Mutating an antibody Fv against a Vibrio phosphatase

The starting design is an antibody Fv whose VH and VL loops both rest against the target, a low molecular weight protein-tyrosine-phosphatase from Vibrio. All structures and outcomes here are computed, and none has been checked by experiment.

Target: MRKSVLVICTGNICRSPYAESKLKQLLPGSIIESAGLATKVSRLQGKPANSVAIKTAEENDVDISQHKANQLTDELVDKYNIILVMEQDQMDEIIDRFPAAKHKTFLFGQWINVNCIDDPYRQGKHVFRYVFSTINKAAEEWAKKLALF

Starting design: VH: DVQLQESGPSLVKPSQTLSLTCSVTGDSKNGKKWSWIRKFPGNRLEYMGYVNYSGFAEYNPSLKSRISITRDTSKNQYYLDLNSVTTEDTATYYCANGRGDYWGQGTLVTVSA VL: DIVLTQSPATLSVTPGNSVSLSCRASQSVDNILHWYQQKSHESPRLLIKYATKLTSGIPSRFSGSGSGTDFTLSINSVETEDFGMYFCQQRTIVSATFGGGTKLEIK

In silico complex, binder last:
């Protein structure tokens, strides 16, 4: 069965676009998308990824320049077999808003013992590099786990 | 259950720094955000800002020049410093988690000469 | 900034009657709107999450509705313990704001 993965962060402009693209590199036969918990209310719907995120992704040979931020909806939650979130508070929010998704929602960093992949937004380029390095390690472990499903 | 309690002075003079501590006990996980909120006389609530697990903080723009929110993970404590206070900073100060599920009891701080 | 306007500022009600409290946002907050209750001498208590989701432990006489800019908190058959302040709150990536509150008092 082909795996389908939805990667979630708050705005869908920094963490989840990078994680989506990284997982696509590691799992080329899988359906992988990303969305944000608060994209619409933050006036980010349809906007490209953050400019520092794009540059930092390029440093890792990942292209997110075509990304358009998208709001998480009930339809998206239902469409994907696995939902990956960056933080415990986001996990709790998914359970509150979409309780049927509890059984398929996991922390992105769980296989590397990272409970929170922090939002690098507004924190400077060095934070972006650290966060994306963490996402690289977590994505590699997820690719291994998803190959076993 | 998570429990929060504010502590600090109840009276601060104008131009001084208001410093409060939020002590968190009970079952909590890494990766949570912790916020400060205040209630003015007249029952208006103001969100002041938060600090996350890694120590990054964001603040209400109206306070950004005067506010600092920090943490000590070894003590499970979160701190508010508000510089250069005036009588308009008289309020009941609360700490809460980022989702708003848990609130401290609040501490009244009066700014008076 | 997103401004939340609550009305009425004060609502007097006889216990047993039902009421509705209004919160209007200056721009759409989708469904990311929360309701709090604050009784005298108590901390705020989260009642409703995401416009309609009742918090665990909150009596079923409380309900929320609305999306976008217009939101309502309803209390079916008000009890004496329900008197106090009610606040709406929105949260985005860059801001969190509260409404001015509605005082629910005995008629």
């Amino acid at each position: 069965m082909r795996k389908s993965v939805l990667v979630i962060c708050t705005g869908n402009i920094c963490r989840s676009p990078y994680a989506e693209s990284k997982l696509k590199q590691l799992l080329p036969g899988s359906i992988i998308e990303s969305a944000g918990l608060a994209t619409k209310v933050s006036r980010l719907q349809g906007k490209p990824a953050n400019s520092v995120a794009i540059k930092t992704a390029e440093e890792n040979d990942v292209d997110i320049s075509q990304h358009k931020a998208n709001q998480l909806t009930d339809e998206l939650v239902d469409k994907y077999n696995i939902i990956l979130v960056m933080e415990q508070d986001q996990m709790d929010e998914i359970i509150d808003r979409f309780p049927a998704a509890k059984h398929k929602t996991f922390l992105f960093g769980q296989w590397i013992n990272v409970n929170c992949i922090d939002d690098p937004y507004r924190q400077g380029k060095h934070v972006f590099r650290y966060v994306f390095s963490t996402i690289n390690k977590a994505a590699e472990e997820w690719a291994k786990k998803l190959a076993l499903f | 259950d998570v429990q929060l309690q504010e502590s600090g002075p109840s009276l601060v003079k104008p131009s001084q720094t208001l410093s409060l501590t939020c002590s968190v006990t009970g079952d909590s996980k890494n990766g949570k955000k912790w916020s400060w909120i205040r209630k003015f006389p007249g029952n208006r609530l103001e969100y002041m800002g938060y600090v996350n697990y890694s120590g990054f903080a964001e603040y209400n723009p109206s306070l950004k020049s005067r506010i600092s929110i920090t943490r000590d993970t070894s003590k499970n404590q979160y701190y508010l410093d508000l510089n250069s206070v005036t009588t308009e900073d008289t309020a009941t100060y609360y700490c809460a988690n980022g989702r708003g599920d848990y609130w401290g009891q609040g501490t009244l701080v009066t700014v008076s000469a | 900034d997103i401004v939340l306007t609550q009305s009425p500022a004060t609502l007097s009600v006889t216990p047993g009657n039902s009421v509705s409290l209004s919160c209007r946002a200056s721009q759409s907050v989708d469904n990311i709107l929360h309701w709090y209750q604050q009784k005298s001498h108590e901390s705020p208590r989260l009642l409703i999450k995401y416009a309609t989701k009742l918090t665990s432990g909150i009596p079923s006489r409380f309900s929320g509705s609305g999306s976008g800019t217009d939101f309502t908190l309803s209390i079916n058959s008000v009890e004496t313990e329900d008197f106090g302040m009610y606040f709406c709150q929105q949260r985005t990536i860059v801001s969190a704001t509260f409404g001015g509150g509605t005082k629910l008092e005995i008629k």

Numbering runs sequentially along each chain; antibody residues are marked VH or VL, and unmarked ones belong to the target. VH Lys32, VH Arg99, VL Lys49 and VL Tyr50 face an acidic helix bearing Asp89, Asp92, Glu93 and Asp96. CDR-H2 reaches Asp118, Arg122 and Gln123, while CDR-L1 and CDR-L3 cover Val41, Ser42 and Arg43. Each design is compared with the parent sequence, meaning the best so far.

1. What happens on changing VH phenylalanine 56 to tryptophan? The mutation is predicted to be harmless, with no real gain. Phenylalanine lies against Gln123, and the larger ring also reaches Arg122, apparently adding little. The parent sequence stays.

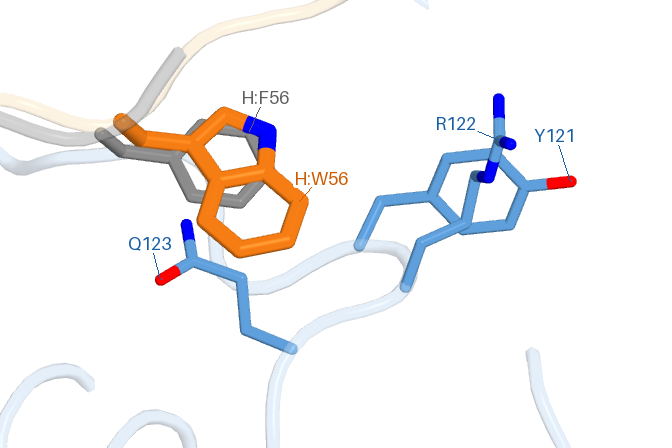
VH phenylalanine 56 to tryptophan near Tyr121, Arg122 and Gln123, with the old side chain gray, the new one orange and target residues blue. In every panel, a dashed line is a polar contact in that particular model; the description keeps to bonds found in a majority of the models.

2. What about VL tyrosine 50 to glutamine with VL arginine 91 to valine? This pair is predicted to be very harmful and is dropped. VL Tyr50 hydrogen-bonds to Glu93 and lies across Glu93, Asp96 and Arg97, whereas VL Arg91 only grazes Val41. Losing the tyrosine is the likelier cause, but the mutant cannot be placed reliably.

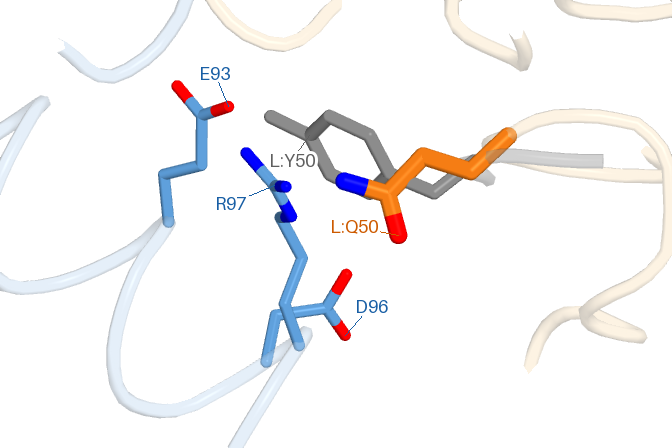
VL tyrosine 50 to glutamine beside Glu93, Asp96 and Arg97.

3. How does a design fare with VH glycine 31 to valine, VH arginine 99 to serine, VL aspartate 30 to leucine and VL tyrosine 50 to aspartate? It is predicted to be severely harmful and is discarded. No dependable binding arrangement emerges. Serine cannot reproduce the salt bridge from VH Arg99 to Asp96, and VL Asp50 would face like charges. The other two positions had only marginal contact.

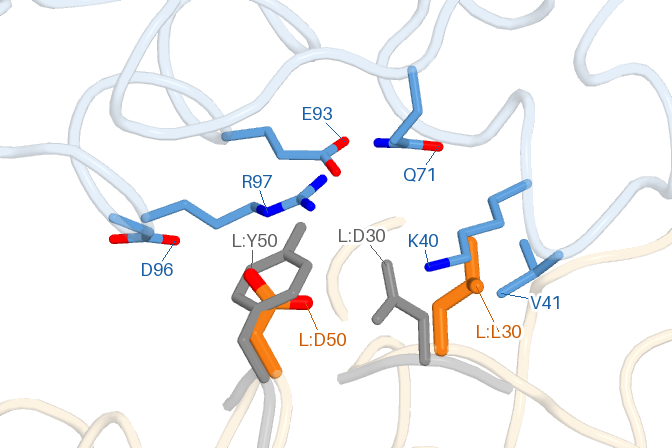
VL tyrosine 50 to aspartate and VL aspartate 30 to leucine, overlaid on the earlier pose with Lys40, Val41, Gln71, Glu93, Asp96 and Arg97.

4. What follows from VH arginine 99 to histidine, VL valine 29 to phenylalanine, VL asparagine 31 to tyrosine and VL tyrosine 50 to threonine? The set is predicted to be very harmful, so the parent sequence stands. Shorter side chains replace both the arginine and the tyrosine on the acidic helix, while rings enter positions that merely brushed Val41 and Arg97. Any of these could matter, and the complex is too uncertain to say which.

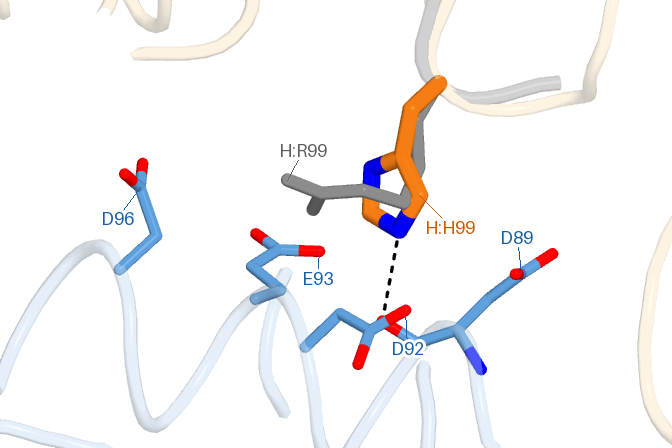
VH arginine 99 to histidine facing Asp89, Asp92, Glu93 and Asp96.

5. What do VH lysine 29 to leucine and VH lysine 32 to arginine do? Together they are predicted to be very helpful, and both enter the parent sequence. VH Lys32 formed a salt bridge with Asp89; arginine's broad, charged tip spans Asp89 and Asp92. VH Leu29 gives up the lysine's contact with Gln88. Hydrogen bonds also appear from the VH Lys33 backbone to Asp89 and from VH Tyr53 to the Asp118 backbone. Arginine is the plausible driver, though it is not tested alone.

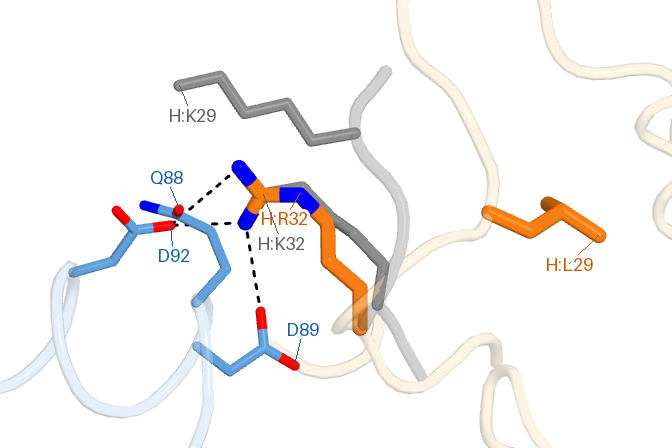
VH lysine 32 to arginine and VH lysine 29 to leucine near Gln88, Asp89 and Asp92.

6. Does VL arginine 91 to tyrosine change anything? It is predicted to be harmless but no better, and is not kept. Neither side chain touches the target consistently. Elsewhere, VH Arg99 gains contact with Glu93, and VH Tyr53 loses its bond to the Asp118 backbone.

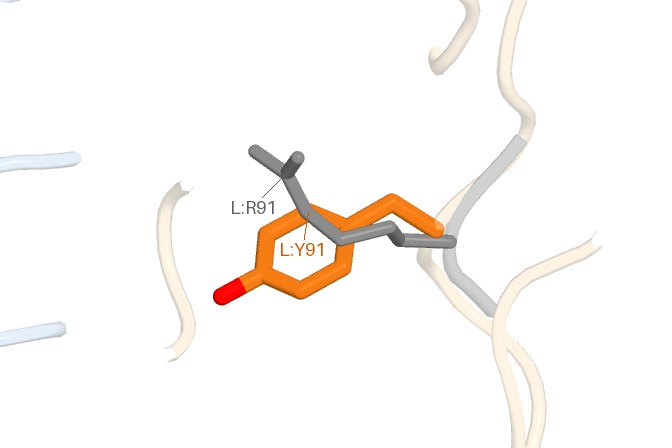
VL arginine 91 to tyrosine, with no target residue near enough to draw.

7. How about VH asparagine 30 to tyrosine with VL aspartate 30 to phenylalanine? The combination is predicted to be harmful and is set aside. VH Tyr30 lies against Asn115 and Cys116, where asparagine just grazed Asn115, and VL Phe30 adds Lys40 to the aspartate's contact with Val41. These extra contacts leave the decline unexplained.

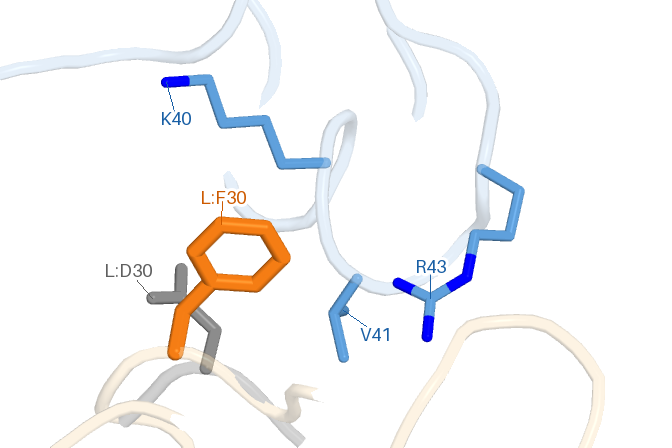
VL aspartate 30 to phenylalanine beside Lys40, Val41 and Arg43.

8. What comes of VH arginine 32 to serine, VL tyrosine 50 to proline, VL lysine 53 to leucine and VL isoleucine 93 to methionine? This design is predicted to be severely harmful and goes no further. It removes the charge that paired with Asp89 and Asp92 and the ring on the acidic helix. It also alters VL Lys53, which met Arg97, and VL Ile93, which nestled against Thr10, Ala38 and Ser42. No trustworthy placement remains to separate these effects.

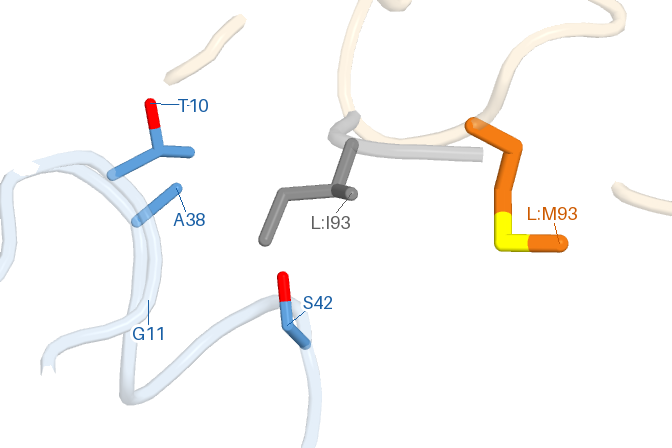
VL isoleucine 93 to methionine, overlaid on the earlier pose with Thr10, Gly11, Ala38 and Ser42.

9. What is the effect of VH glycine 31 to glutamine? The mutation is predicted to be helpful and joins the parent sequence. Glycine skimmed Glu87, Gln88, Asp89 and Cys116; glutamine lightly touches Gln88, Asn115 and Cys116. VH Tyr53 gains a hydrogen bond to Glu87, so the benefit may be indirect, perhaps through a shift in the loops.

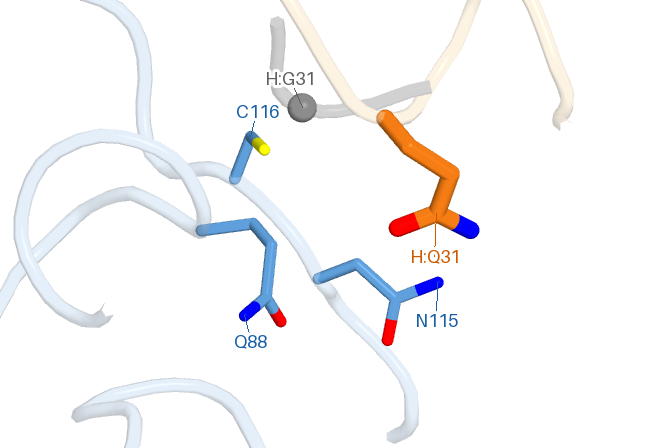
VH glycine 31 to glutamine near Gln88, Asn115 and Cys116.

10. How do VH tyrosine 53 to phenylalanine, VH phenylalanine 56 to tyrosine, VL valine 29 to threonine and VL valine 94 to phenylalanine perform together? They are predicted to be helpful, and all are carried forward. VL Phe94 settles against Ser42, Tyr121 and Arg122, where valine scarcely reached Arg122. VH Phe53 loses the tyrosine's hydrogen bonds but still covers Glu87, Cys116, Ile117 and Asp118. VH Tyr56 stays on Gln123, VL Thr29 eases off Val41, and VL Ile93 gains a backbone hydrogen bond with Ser42. The new ring at VL 94 may drive the gain, but no design isolates it.

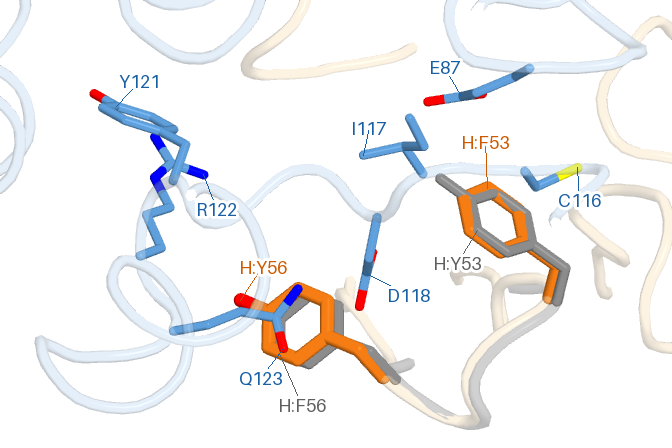
VH tyrosine 53 to phenylalanine and VH phenylalanine 56 to tyrosine with Glu87, Cys116, Ile117, Asp118, Tyr121, Arg122 and Gln123.

11. What if VH arginine 32 to histidine accompanies VH phenylalanine 53 to histidine? The pair is predicted to be harmful, leaving the parent sequence unchanged. VH His32 touches Gln88 and hydrogen-bonds to Asp89, but the salt bridges to Asp89 and Asp92 vanish, as expected for a short, mostly neutral residue. The smaller ring of VH His53 misses Ile117. Either loss could contribute.

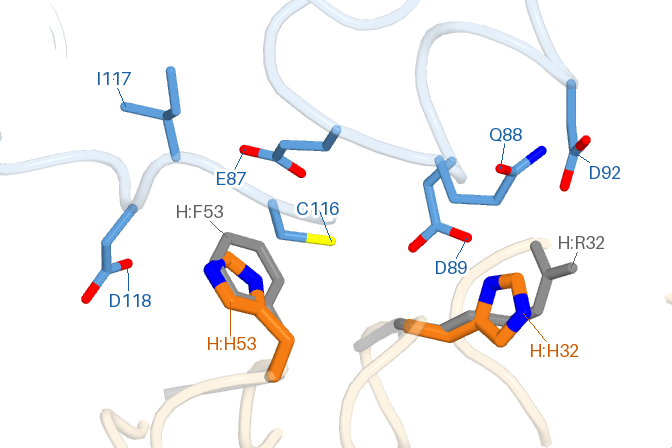
VH phenylalanine 53 to histidine and VH arginine 32 to histidine with Glu87, Gln88, Asp89, Asp92, Cys116, Ile117 and Asp118.

12. What does VL isoleucine 93 to histidine do? On its own it is predicted to be harmful, and isoleucine stays. Isoleucine fits against Thr10 and Ser42, its backbone hydrogen-bonding to Ser42; histidine holds no lasting contact. VL Gln27 and VL Ser28 also lose their hydrogen bonds to Arg43, suggesting that isoleucine helps seat the neighbouring loop.

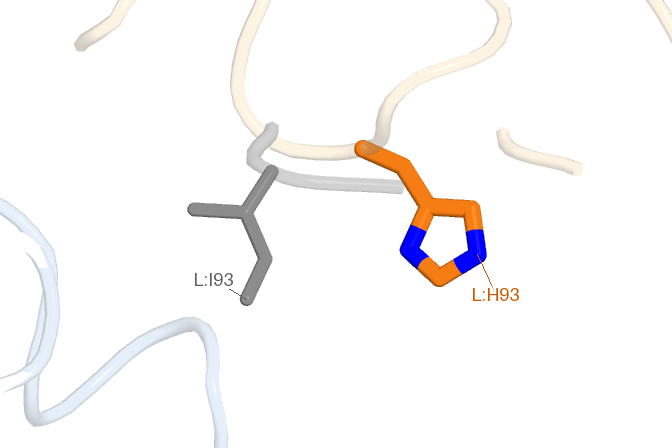
VL isoleucine 93 to histidine, with the old binder overlaid on the new pose and no target residue near enough to draw.

13. Where do VH glutamine 31 to serine, VH arginine 99 to tyrosine, VL tyrosine 50 to phenylalanine and VL isoleucine 93 to threonine lead? The result is predicted to be harmful and is not retained. VH Ser31 lacks the hydrogen bond that glutamine now makes to Asn115. VH Tyr99 trades the Asp96 salt bridge for a hydrogen bond, and VL Phe50 loses both the bond to Glu93 and contact with Asp96. VL Thr93 still meets Thr10 and hydrogen-bonds to Ser42. Several modest losses may add up.

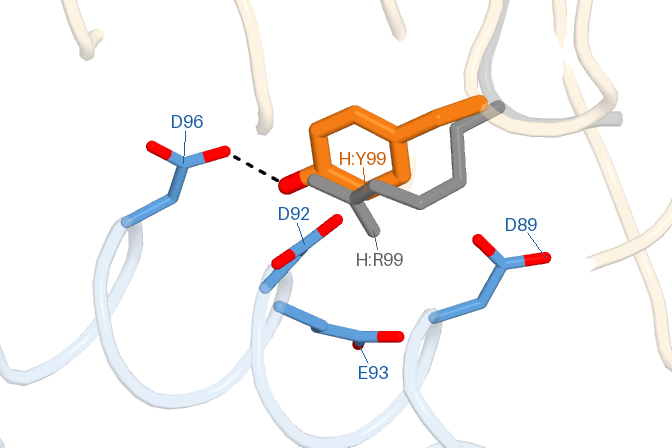
VH arginine 99 to tyrosine facing Asp89, Asp92, Glu93 and Asp96.

14. And VH glutamine 31 to glutamate with VH phenylalanine 53 to valine? This change is predicted to be harmful, so neither mutation is adopted. Glutamate preserves the bond to Asn115, but valine reaches only Cys116, abandoning Glu87, Ile117 and Asp118. VH Asn52 loses its hydrogen bond to Asp118, though the VH Ser54 backbone gains one. The missing ring is a likely cause; added negative charge near an acidic surface may also count.

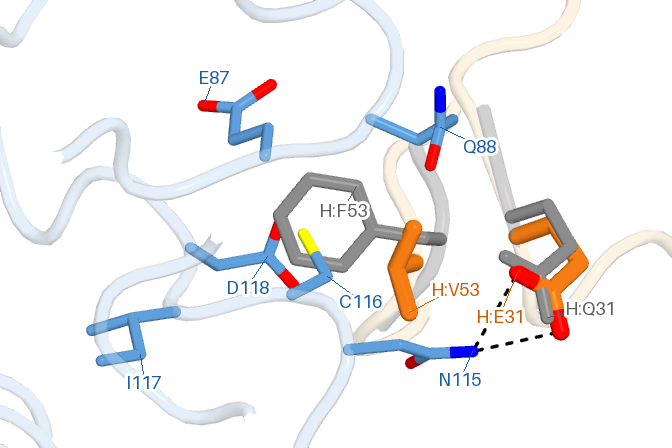
VH phenylalanine 53 to valine and VH glutamine 31 to glutamate with Glu87, Gln88, Asn115, Cys116, Ile117 and Asp118.

15. What results from VH lysine 33 to histidine, VL threonine 29 to alanine, VL tyrosine 50 to asparagine and VL arginine 91 to tyrosine? The group is predicted to be harmful, and the parent sequence holds. VL Asn50 keeps the hydrogen bond to Glu93 and contact with Arg97, but no longer lies across Glu93 and Asp96. VH His33 adds a hydrogen bond to Glu87, while VL Ala29 and VL Tyr91 touch the target only lightly. The lost ring at VL 50 may outweigh the gains, including a new salt bridge from VH Arg99 to Glu93.

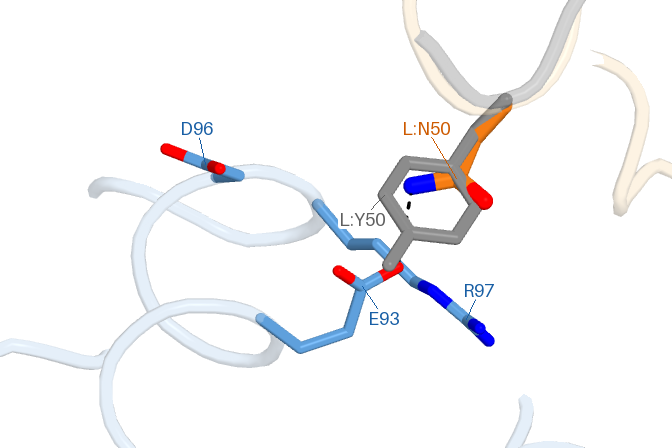
VL tyrosine 50 to asparagine beside Glu93, Asp96 and Arg97.

16. How does VH arginine 32 to lysine combine with VL tyrosine 50 to glutamate? The two are predicted to be very harmful and are rejected. The model finds no convincing fit. Lysine, which paired with Asp89 in the starting design, may miss arginine's reach to Asp92. Glutamate is the stronger suspect, since it would put a negative charge beside Glu93 and Asp96.

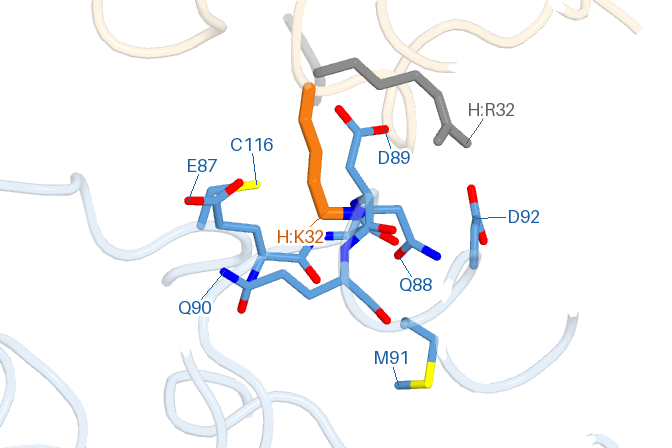
VH arginine 32 to lysine, overlaid on the earlier pose with Glu87, Gln88, Asp89, Gln90, Met91, Asp92 and Cys116.

The best overall is design 10, which also carries the mutations of designs 5 and 9. Its predicted interface is confidently modelled and far better than the starting one.

Final design: VH: DVQLQESGPSLVKPSQTLSLTCSVTGDSLNQRKWSWIRKFPGNRLEYMGYVNFSGYAEYNPSLKSRISITRDTSKNQYYLDLNSVTTEDTATYYCANGRGDYWGQGTLVTVSA VL: DIVLTQSPATLSVTPGNSVSLSCRASQSTDNILHWYQQKSHESPRLLIKYATKLTSGIPSRFSGSGSGTDFTLSINSVETEDFGMYFCQQRTIFSATFGGGTKLEIK

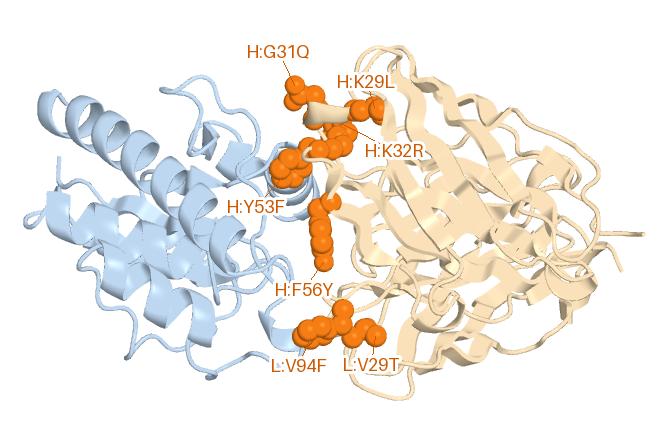
The whole final complex, with the target pale blue, the binder pale orange and side chains that differ from the start as orange spheres.

What does this target want from a binder? The predictions favor positive charge along its acidic helix: arginine at VH 32 for Asp89 and Asp92, with VH Arg99 and VL Lys49 for Asp96. Beside them they favor VL Tyr50, which offers both a broad ring and a hydroxyl for Glu93. Every design replacing it does worse, although always with other mutations present.

On the neighbouring surface, the predictions favor branched, nonpolar VL Ile93 against Thr10 and Ser42, and glutamine at VH 31 near Asn115. The best design also sets aromatic rings at VH 53, over Glu87 and Cys116 to Asp118, and at VL 94, against Ser42, Tyr121 and Arg122. VH 56 and VL 91 appear more tolerant.

The predictions argue against acidic residues facing the helix, shorter or neutral replacements for VH Arg32 and VH Arg99, and histidine at VL 93. Extra bulk alone is no guide: rings added together at VH 30 and VL 30 touch more of the target yet fare worse.